Designing a nanobody against a putative MarR family regulator

The surface covered by this nanobody lay on a putative MarR family transcriptional regulator from Chloroflexota. It consisted of a helical stretch near the C-terminus, where charged and nonpolar side chains were interspersed, and a neighbouring patch where an earlier helix ran into a loop.

Target sequence: MNASNQTCAQTILDTVPIIIQAIRVEMRRERMHDLSVPQFRTLAYIARHPGCSLSDVAEFIGLTLPSMSVLINGLVVQGLVLRQTSLIDRRRITLTLTEAGSDVYQRARQGTIAWLQRLLEPLSEEERQTIVRAMELLRPIFVAEMLEQKSESVEKESTRT

Starting nanobody: QVQLQESGGGLVQPGGSLRLSCAASGFIDDDDFMNWVRQAPGEGREWVSSIGLFTGNTYYADSVKGRFTIARDNVKNTLYLLMDSLKSDDTAVYYCARALYLARNYERLFESWGQGTQVTVSS

A model of the two together, with the target as the first chain:
Amino acid sequence: MNASNQTCAQTILDTVPIIIQAIRVEMRRERMHDLSVPQFRTLAYIARHPGCSLSDVAEFIGLTLPSMSVLINGLVVQGLVLRQTSLIDRRRITLTLTEAGSDVYQRARQGTIAWLQRLLEPLSEEERQTIVRAMELLRPIFVAEMLEQKSESVEKESTRT
Amino acid sequence: QVQLQESGGGLVQPGGSLRLSCAASGFIDDDDFMNWVRQAPGEGREWVSSIGLFTGNTYYADSVKGRFTIARDNVKNTLYLLMDSLKSDDTAVYYCARALYLARNYERLFESWGQGTQVTVSS
Repeated sequence: MNASNQTCAQTILDTVPIIIQAIRVEMRRERMHDLSVPQFRTLAYIARHPGCSLSDVAEFIGLTLPSMSVLINGLVVQGLVLRQTSLIDRRRITLTLTEAGSDVYQRARQGTIAWLQRLLEPLSEEERQTIVRAMELLRPIFVAEMLEQKSESVEKESTRT
Repeated sequence: QVQLQESGGGLVQPGGSLRLSCAASGFIDDDDFMNWVRQAPGEGREWVSSIGLFTGNTYYADSVKGRFTIARDNVKNTLYLLMDSLKSDDTAVYYCARALYLARNYERLFESWGQGTQVTVSS
């Protein structure tokens, strides 16, 4: 009764941009790793999906293929990402993190987590658990929505059949 | 990569109990969710239960809440579904599945599936 669909939607809309902005500001202030937010998100995606394609990352990050290619090439030049020919299809390029890329990603991730932990310290354990459950519920909704938009791309399905 | 094998299905009377097992081999990320999904004859797949491997949080469909318990054995790398108070409506093939997120009814978010084990509840 008190957790209406409208109230939930408004709360997400009002809260999420504030959280994103705060994290972005903190990452800029901590320039130790020299990563932009798009670069960090790219490394994070590759870390969770080793062997992914450039188009997979582009769709997740929300960049065009040319823009994603430029970003990936920069990470390759920095020695953080490795491009390899797919074992399944030699025309396909797959992406993995190098040891250095994994290290840079993990350091940036741990620094941001430590900062978030300080912000969350005044909350009770029950309140923190409520947040964890809320995020677990919320995340797949938007991942599924992004995949739905990908499936509506006619050109990709047409060329494969 | 990840291989999942269910066992423990069978024929049981209404009100009875069963324990399903899912043995996992291959790499499973600490952030993954392990799941039970079922498919009754002539119907679509229905999400049953999930456990987050990092958080330990458990989730249940309303149809099974209070009757089913999802659990894991970290030592044996095995997922369980303890089913009590079984009803004829629980008759289905039960699948173990891995997902990166709490997928529930977003079937496309499941990355790996087992072969399934049959559960039949009849008098």

All structures and outcomes here were predictions, with no measured affinities behind them. Residues were numbered sequentially along each chain, not by an antibody scheme.

In the starting model, CDR1 residues Asp29 and Asp32 formed salt bridges with target Arg48, while CDR2 residues Thr55, Asn57 and Tyr59 hydrogen bonded to target Glu136. CDR3 spanned both regions, with Leu100 beside target Arg48 and His49, and Tyr101, Leu102, Tyr106, Arg108 and Leu109 along the helical stretch. Each candidate carried mutations in the nanobody and was compared with the parent sequence, meaning the best design up to that point.

The first candidate combined Asp32Leu with Tyr59Ile and gave a large predicted loss. Asp32 had paired with target Arg48, and Tyr59 had hydrogen bonded to target Glu136. Aliphatic side chains can do neither job, which offered a plausible explanation, although the candidate could not be placed reliably on the target.

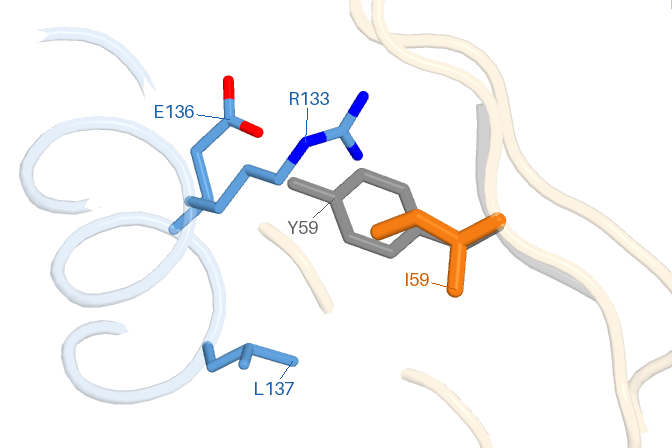
Tyr59Ile is overlaid on the parent's pose near target Arg133, Glu136 and Leu137, with the old side chain gray, the new one orange and target residues blue. These views use one predicted model apiece and draw its polar contacts as dashes; some don't hold up in repeat predictions, and the text doesn't count them.

Gly52Ser with Thr55Ser produced a predicted gain. Gly52 had made no lasting contact, whereas Ser52 hydrogen bonded to target Glu136. Ser55 kept its own bond to that glutamate but gave up threonine's packing against target Val132 and Glu136, and binder Tyr59 gained contact with target Leu137. A carboxylate can accept several hydrogen bonds, so surrounding it with small donors probably helped, though the credit could not be divided between the serines. Both entered the parent sequence.

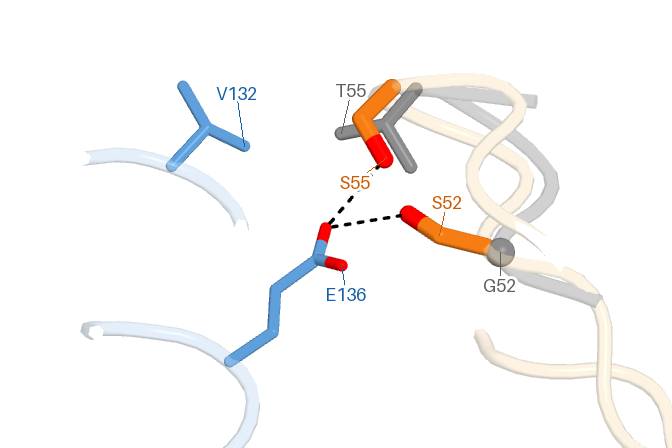
Gly52Ser and Thr55Ser are shown with target Val132 and Glu136.

A large predicted loss followed from Asp31Glu and Ser55Asn. In the parent sequence, Asp31 formed a salt bridge with target Arg48; the longer Glu31 paired with target Arg109 instead. Asn55 still bonded to target Glu136, but binder Ser52 no longer did, and binder Tyr59 left target Leu137. Even these conservative mutations seemed to disturb the arrangement around them.

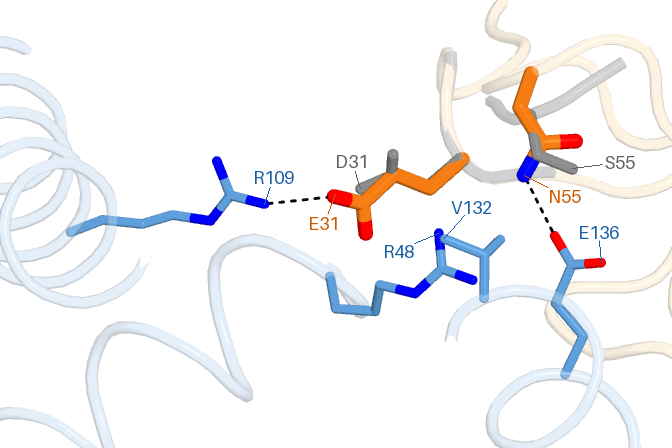
Ser55Asn and Asp31Glu appear with target Arg48, Arg109, Val132 and Glu136.

Tyr59Thr with Tyr101Met also brought a large predicted loss. Tyr59 had rested against target Arg133 and Leu137 while bonding to Glu136, and Tyr101 had covered target Arg139, Pro140 and Val143. No dependable binding arrangement emerged. Threonine probably lacked the reach of tyrosine, and flexible methionine may have replaced a flat ring poorly.

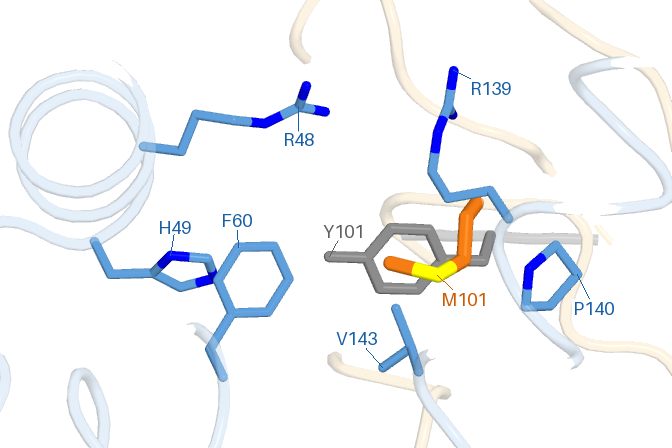
Tyr101Met is drawn among target Arg48, His49, Phe60, Arg139, Pro140 and Val143.

For Tyr59Ala and Leu100Ile, the predicted loss was again large. Leu100 had leaned on target Arg48 and His49 and made a backbone hydrogen bond to the arginine. The new contacts were too uncertain to read, but alanine had neither the ring nor the hydroxyl that Tyr59 had used, and isoleucine moved a branch closer to the bonded backbone.

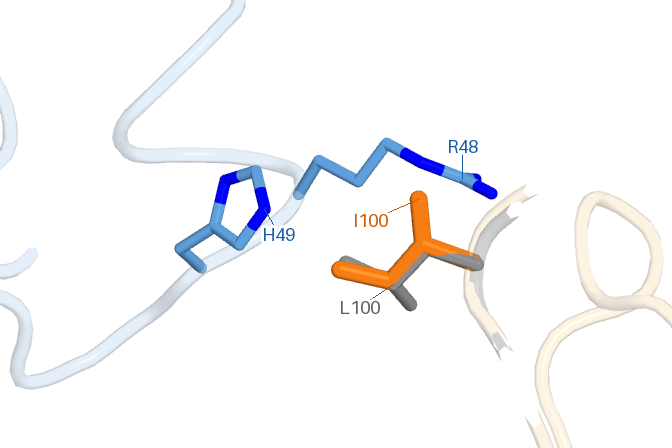
Leu100Ile is superimposed on the parent's pose beside target Arg48 and His49.

Leu100Asp together with Arg108Leu led to a large predicted loss. Besides the Leu100 contacts with target Arg48 and His49, the parent sequence had Arg108 lying against target Leu147, bonding to its backbone and pairing with target Glu148. An aspartate near an arginine might have looked attractive, but the model settled on no trustworthy placement, leaving the cause unresolved.

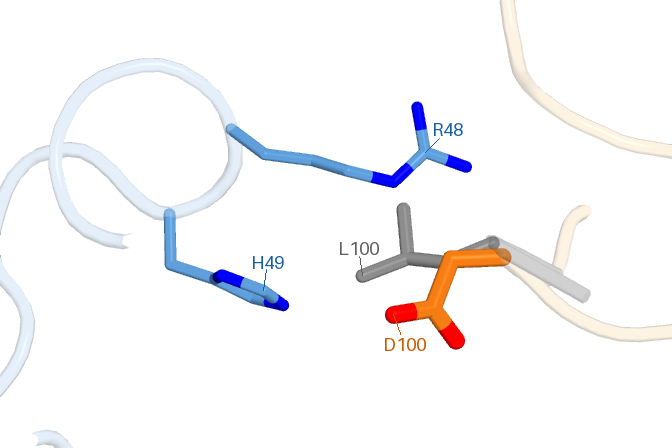
Leu100Asp is laid onto the parent's pose next to target Arg48 and His49.

The candidate bearing Ser55Met and Tyr59Lys showed a large predicted loss. Both original residues had hydrogen bonded to target Glu136, and the position of their replacements remained uncertain. Methionine had no equivalent of the serine hydroxyl, while lysine, despite its complementary charge, may not have reproduced the ring's fit against target Arg133 and Leu137.

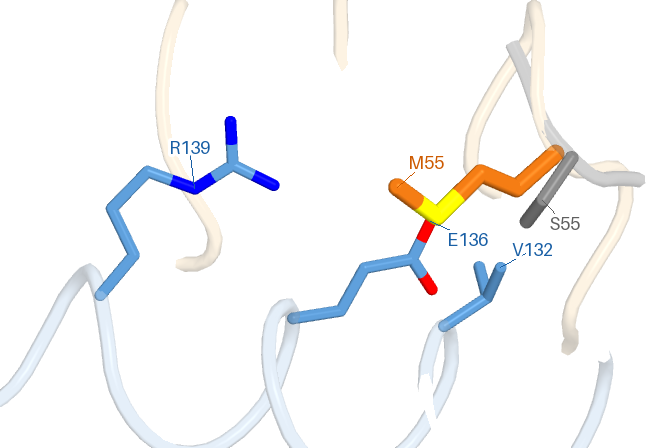
Ser55Met is overlaid on the parent's pose with target Val132, Glu136 and Arg139.

Pairing Asp32Thr with Leu102Val resulted in a large predicted loss. The salt bridge from Asp32 to target Arg48 disappeared, and neutral Thr32 found no stable partner. Leu102 had touched target Leu137, whereas the shorter Val102 met target Glu136. Either the missing charge pair or the exchange of a nonpolar partner for a charged one could have been responsible.

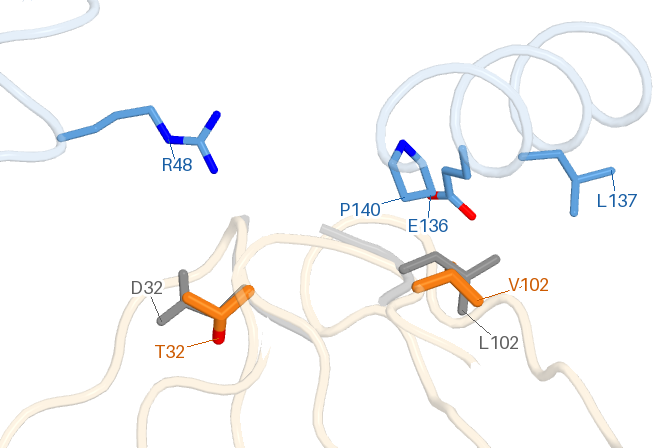
Leu102Val and Asp32Thr are shown with target Arg48, Glu136, Leu137 and Pro140.

Leu100Ile and Tyr101Ile gave a predicted loss. Ile100 still lay against target Arg48 but lost the backbone hydrogen bond and the contact with target His49. Ile101 retained the tyrosine's partners, target Arg139, Pro140 and Val143. The visible changes thus pointed toward position 100, without excluding a cost from removing the ring.

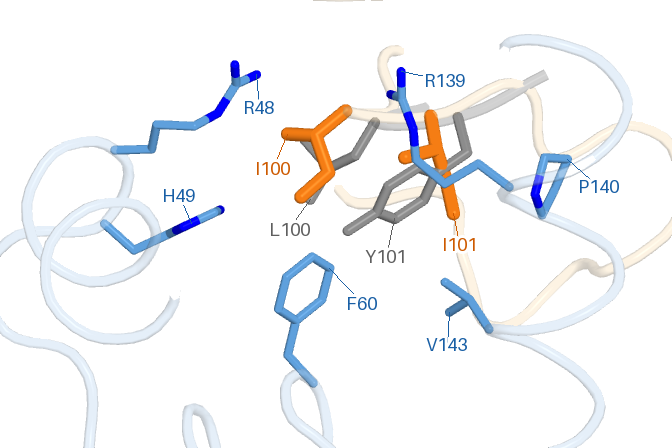
Tyr101Ile and Leu100Ile appear among target Arg48, His49, Phe60, Arg139, Pro140 and Val143.

With Asn57Gln and Arg108Val came a large predicted loss. Asn57 had touched target Arg133 and bonded to Glu136, but the longer Gln57 bonded to the backbone of target Gln129 instead. Val108 kept none of the arginine's contacts. The whole nanobody also moved, and its Leu100 stopped packing against target Arg48, so the cost may have extended well beyond the mutated positions.

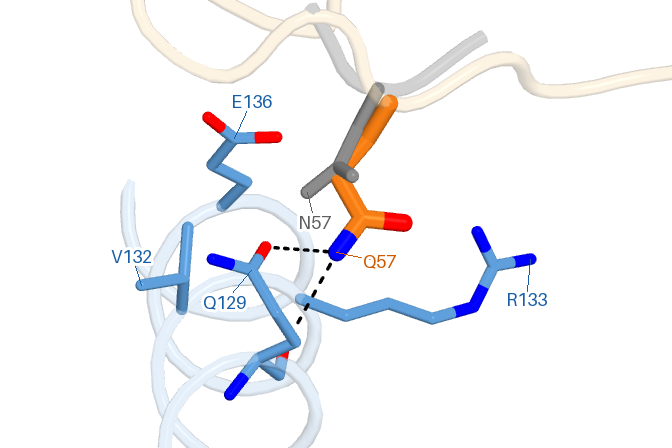
Asn57Gln is drawn with target Gln129, Val132, Arg133 and Glu136.

Asp29Ser plus Phe33Val yielded a predicted loss. Asp29 only grazed target Arg48 in this parent sequence, while Phe33 rested on target Glu136. Neither smaller replacement held a contact. Losing the aromatic surface beside the glutamate seemed the likelier cause, though it was not tested alone.

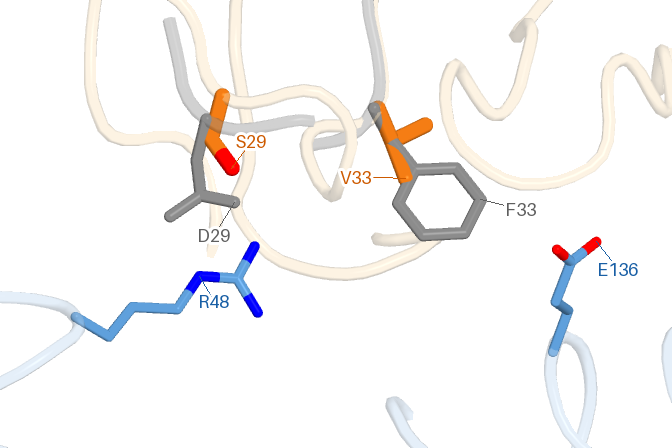
Phe33Val and Asp29Ser are shown with target Arg48 and Glu136.

A predicted loss also accompanied Tyr101Phe and Arg108Ser. Phe101 covered target Arg139, Pro140 and Val143 as tyrosine had, while Ser108 no longer reached target Leu147 or Glu148. The lost contacts belonged to position 108, but the missing tyrosine hydroxyl could also have mattered.

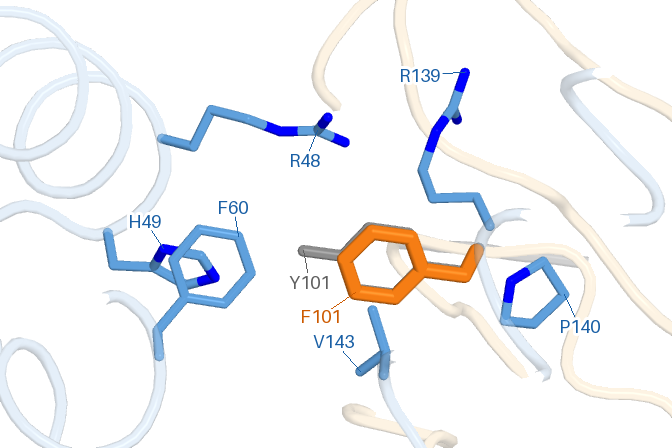
Tyr101Phe sits among target Arg48, His49, Phe60, Arg139, Pro140 and Val143.

Arg108Glu with Phe110Tyr left the prediction essentially unchanged. Glu108 merely brushed target Ala144 and Leu147, giving up the backbone hydrogen bond and the salt bridge to target Glu148. Binder position 110 made no persistent contact in either form. Unless Tyr110 compensated indirectly, Arg108 contributed less than its contacts implied, which shifted suspicion for the earlier losses toward Leu100Asp, Asn57Gln and Tyr101Phe. The parent sequence was retained.

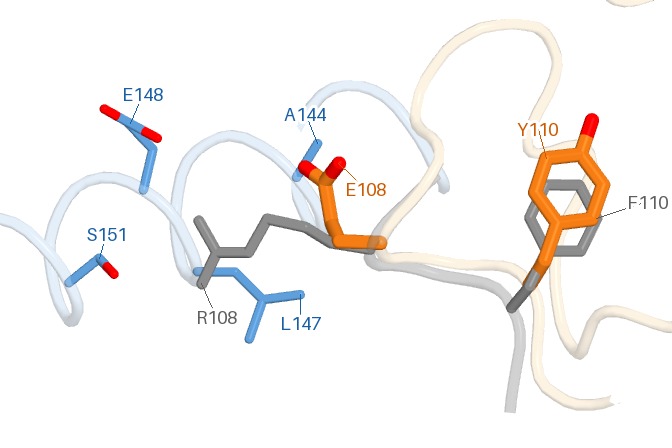
Arg108Glu and Phe110Tyr appear with target Ala144, Leu147, Glu148 and Ser151.

Asp29Phe and Leu100Glu delivered a predicted gain. Phe29 lay against target Arg48, which Asp29 had scarcely reached. Glu100 also packed there, exchanging leucine's backbone hydrogen bond for a salt bridge to the arginine and a hydrogen bond to target His49. Binder Tyr101 meanwhile lost contact with target Arg139. Arginine pairs well with both aromatic rings and carboxylates, and glutamate may have had a reach that the earlier Asp100 lacked. Both mutations passed into the parent sequence, their separate contributions unknown.

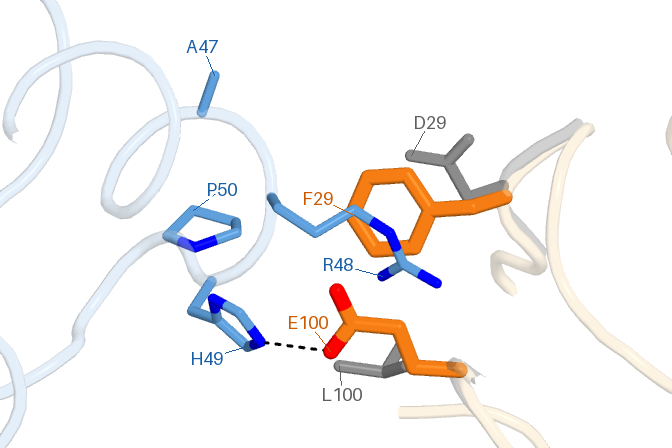
Leu100Glu and Asp29Phe are drawn with target Ala47, Arg48, His49 and Pro50.

The reversion Phe29Asp, combined with Asp32Glu, caused a predicted loss. Both the ring's packing and the Asp32 salt bridge to target Arg48 vanished, and neither new residue engaged the target consistently. Negative charge alone was apparently insufficient at position 32. Binder Tyr101 regained target Arg139, but this did not rescue the candidate.

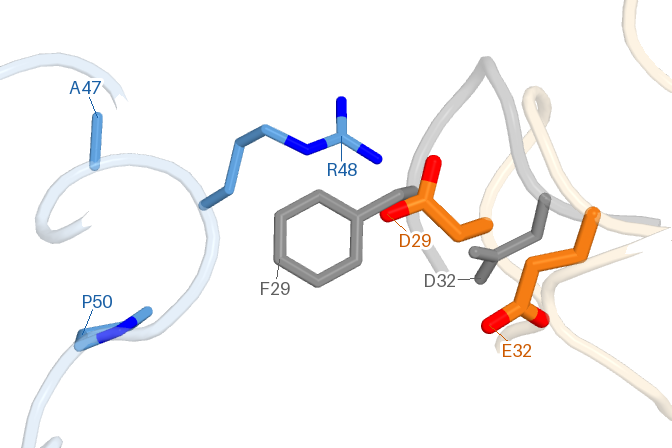
Phe29Asp and Asp32Glu are shown beside target Ala47, Arg48 and Pro50.

Phe29Asp with Ser55Thr restored two starting residues and gave a large predicted loss. Asp29 replaced the ring's packing with a salt bridge to target Arg48, and Thr55 touched target Val132 while keeping the bond to Glu136. Binder Tyr101 regained target Arg139, but binder Tyr59 lost target Leu137. That contact had also been absent with Asn55 and the original Thr55, suggesting that residues larger than serine altered how CDR2 sat. The contacts did not fully explain the size of the loss.

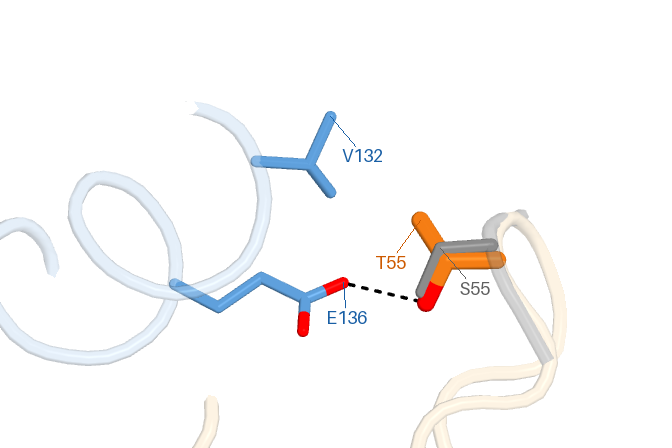
Ser55Thr appears with target Val132 and Glu136.

The best design overall carried Asp29Phe, Gly52Ser, Thr55Ser and Leu100Glu. It represented a large predicted gain over the start, and its interface was modelled with moderate confidence.

Final nanobody: QVQLQESGGGLVQPGGSLRLSCAASGFIFDDDFMNWVRQAPGEGREWVSSISLFSGNTYYADSVKGRFTIARDNVKNTLYLLMDSLKSDDTAVYYCARAEYLARNYERLFESWGQGTQVTVSS

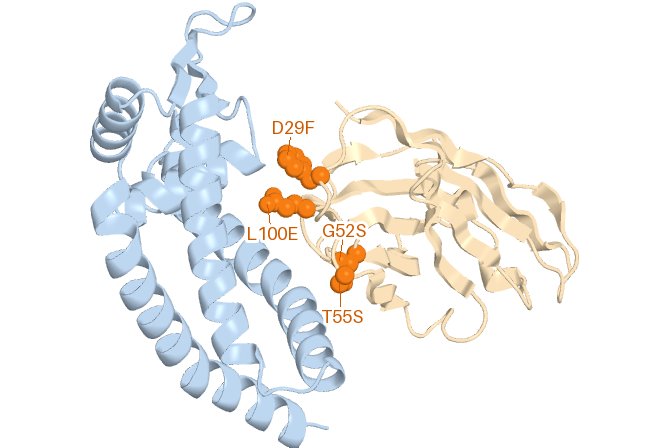
The whole final complex shows the target in pale blue and the nanobody in pale orange, with side chains that differ from the start as orange spheres.

Taken together, the predictions favored a binder organized around two charged target residues. At target Glu136, they favored hydrogen bond donors of the appropriate length: serines at binder positions 52 and 55, asparagine at 57 and tyrosine at 59, with Phe33 packed alongside. At target Arg48, they favored an aromatic ring at binder position 29, aspartates at 31 and 32, and a glutamate at 100 that also reached target His49. Binder Arg98 remained close to target Arg48, a possible repulsion that no candidate tested.

Along the helical stretch, the preferred design placed broad nonpolar surfaces on the target, with Tyr59 and Leu102 on target Leu137 and Tyr101 on target Pro140 and Val143. Binder Tyr106 and Leu109 extended this cover but were never varied, and position 108 appeared comparatively tolerant. Because mutations came in pairs, advice about any single position remained an inference. Within that limit, the predictions argued against replacing binder Tyr59 or Tyr101, shrinking Phe33 or Leu102, enlarging Ser55, or lengthening Asp31, Asp32 or Asn57, even when charge and polarity were preserved.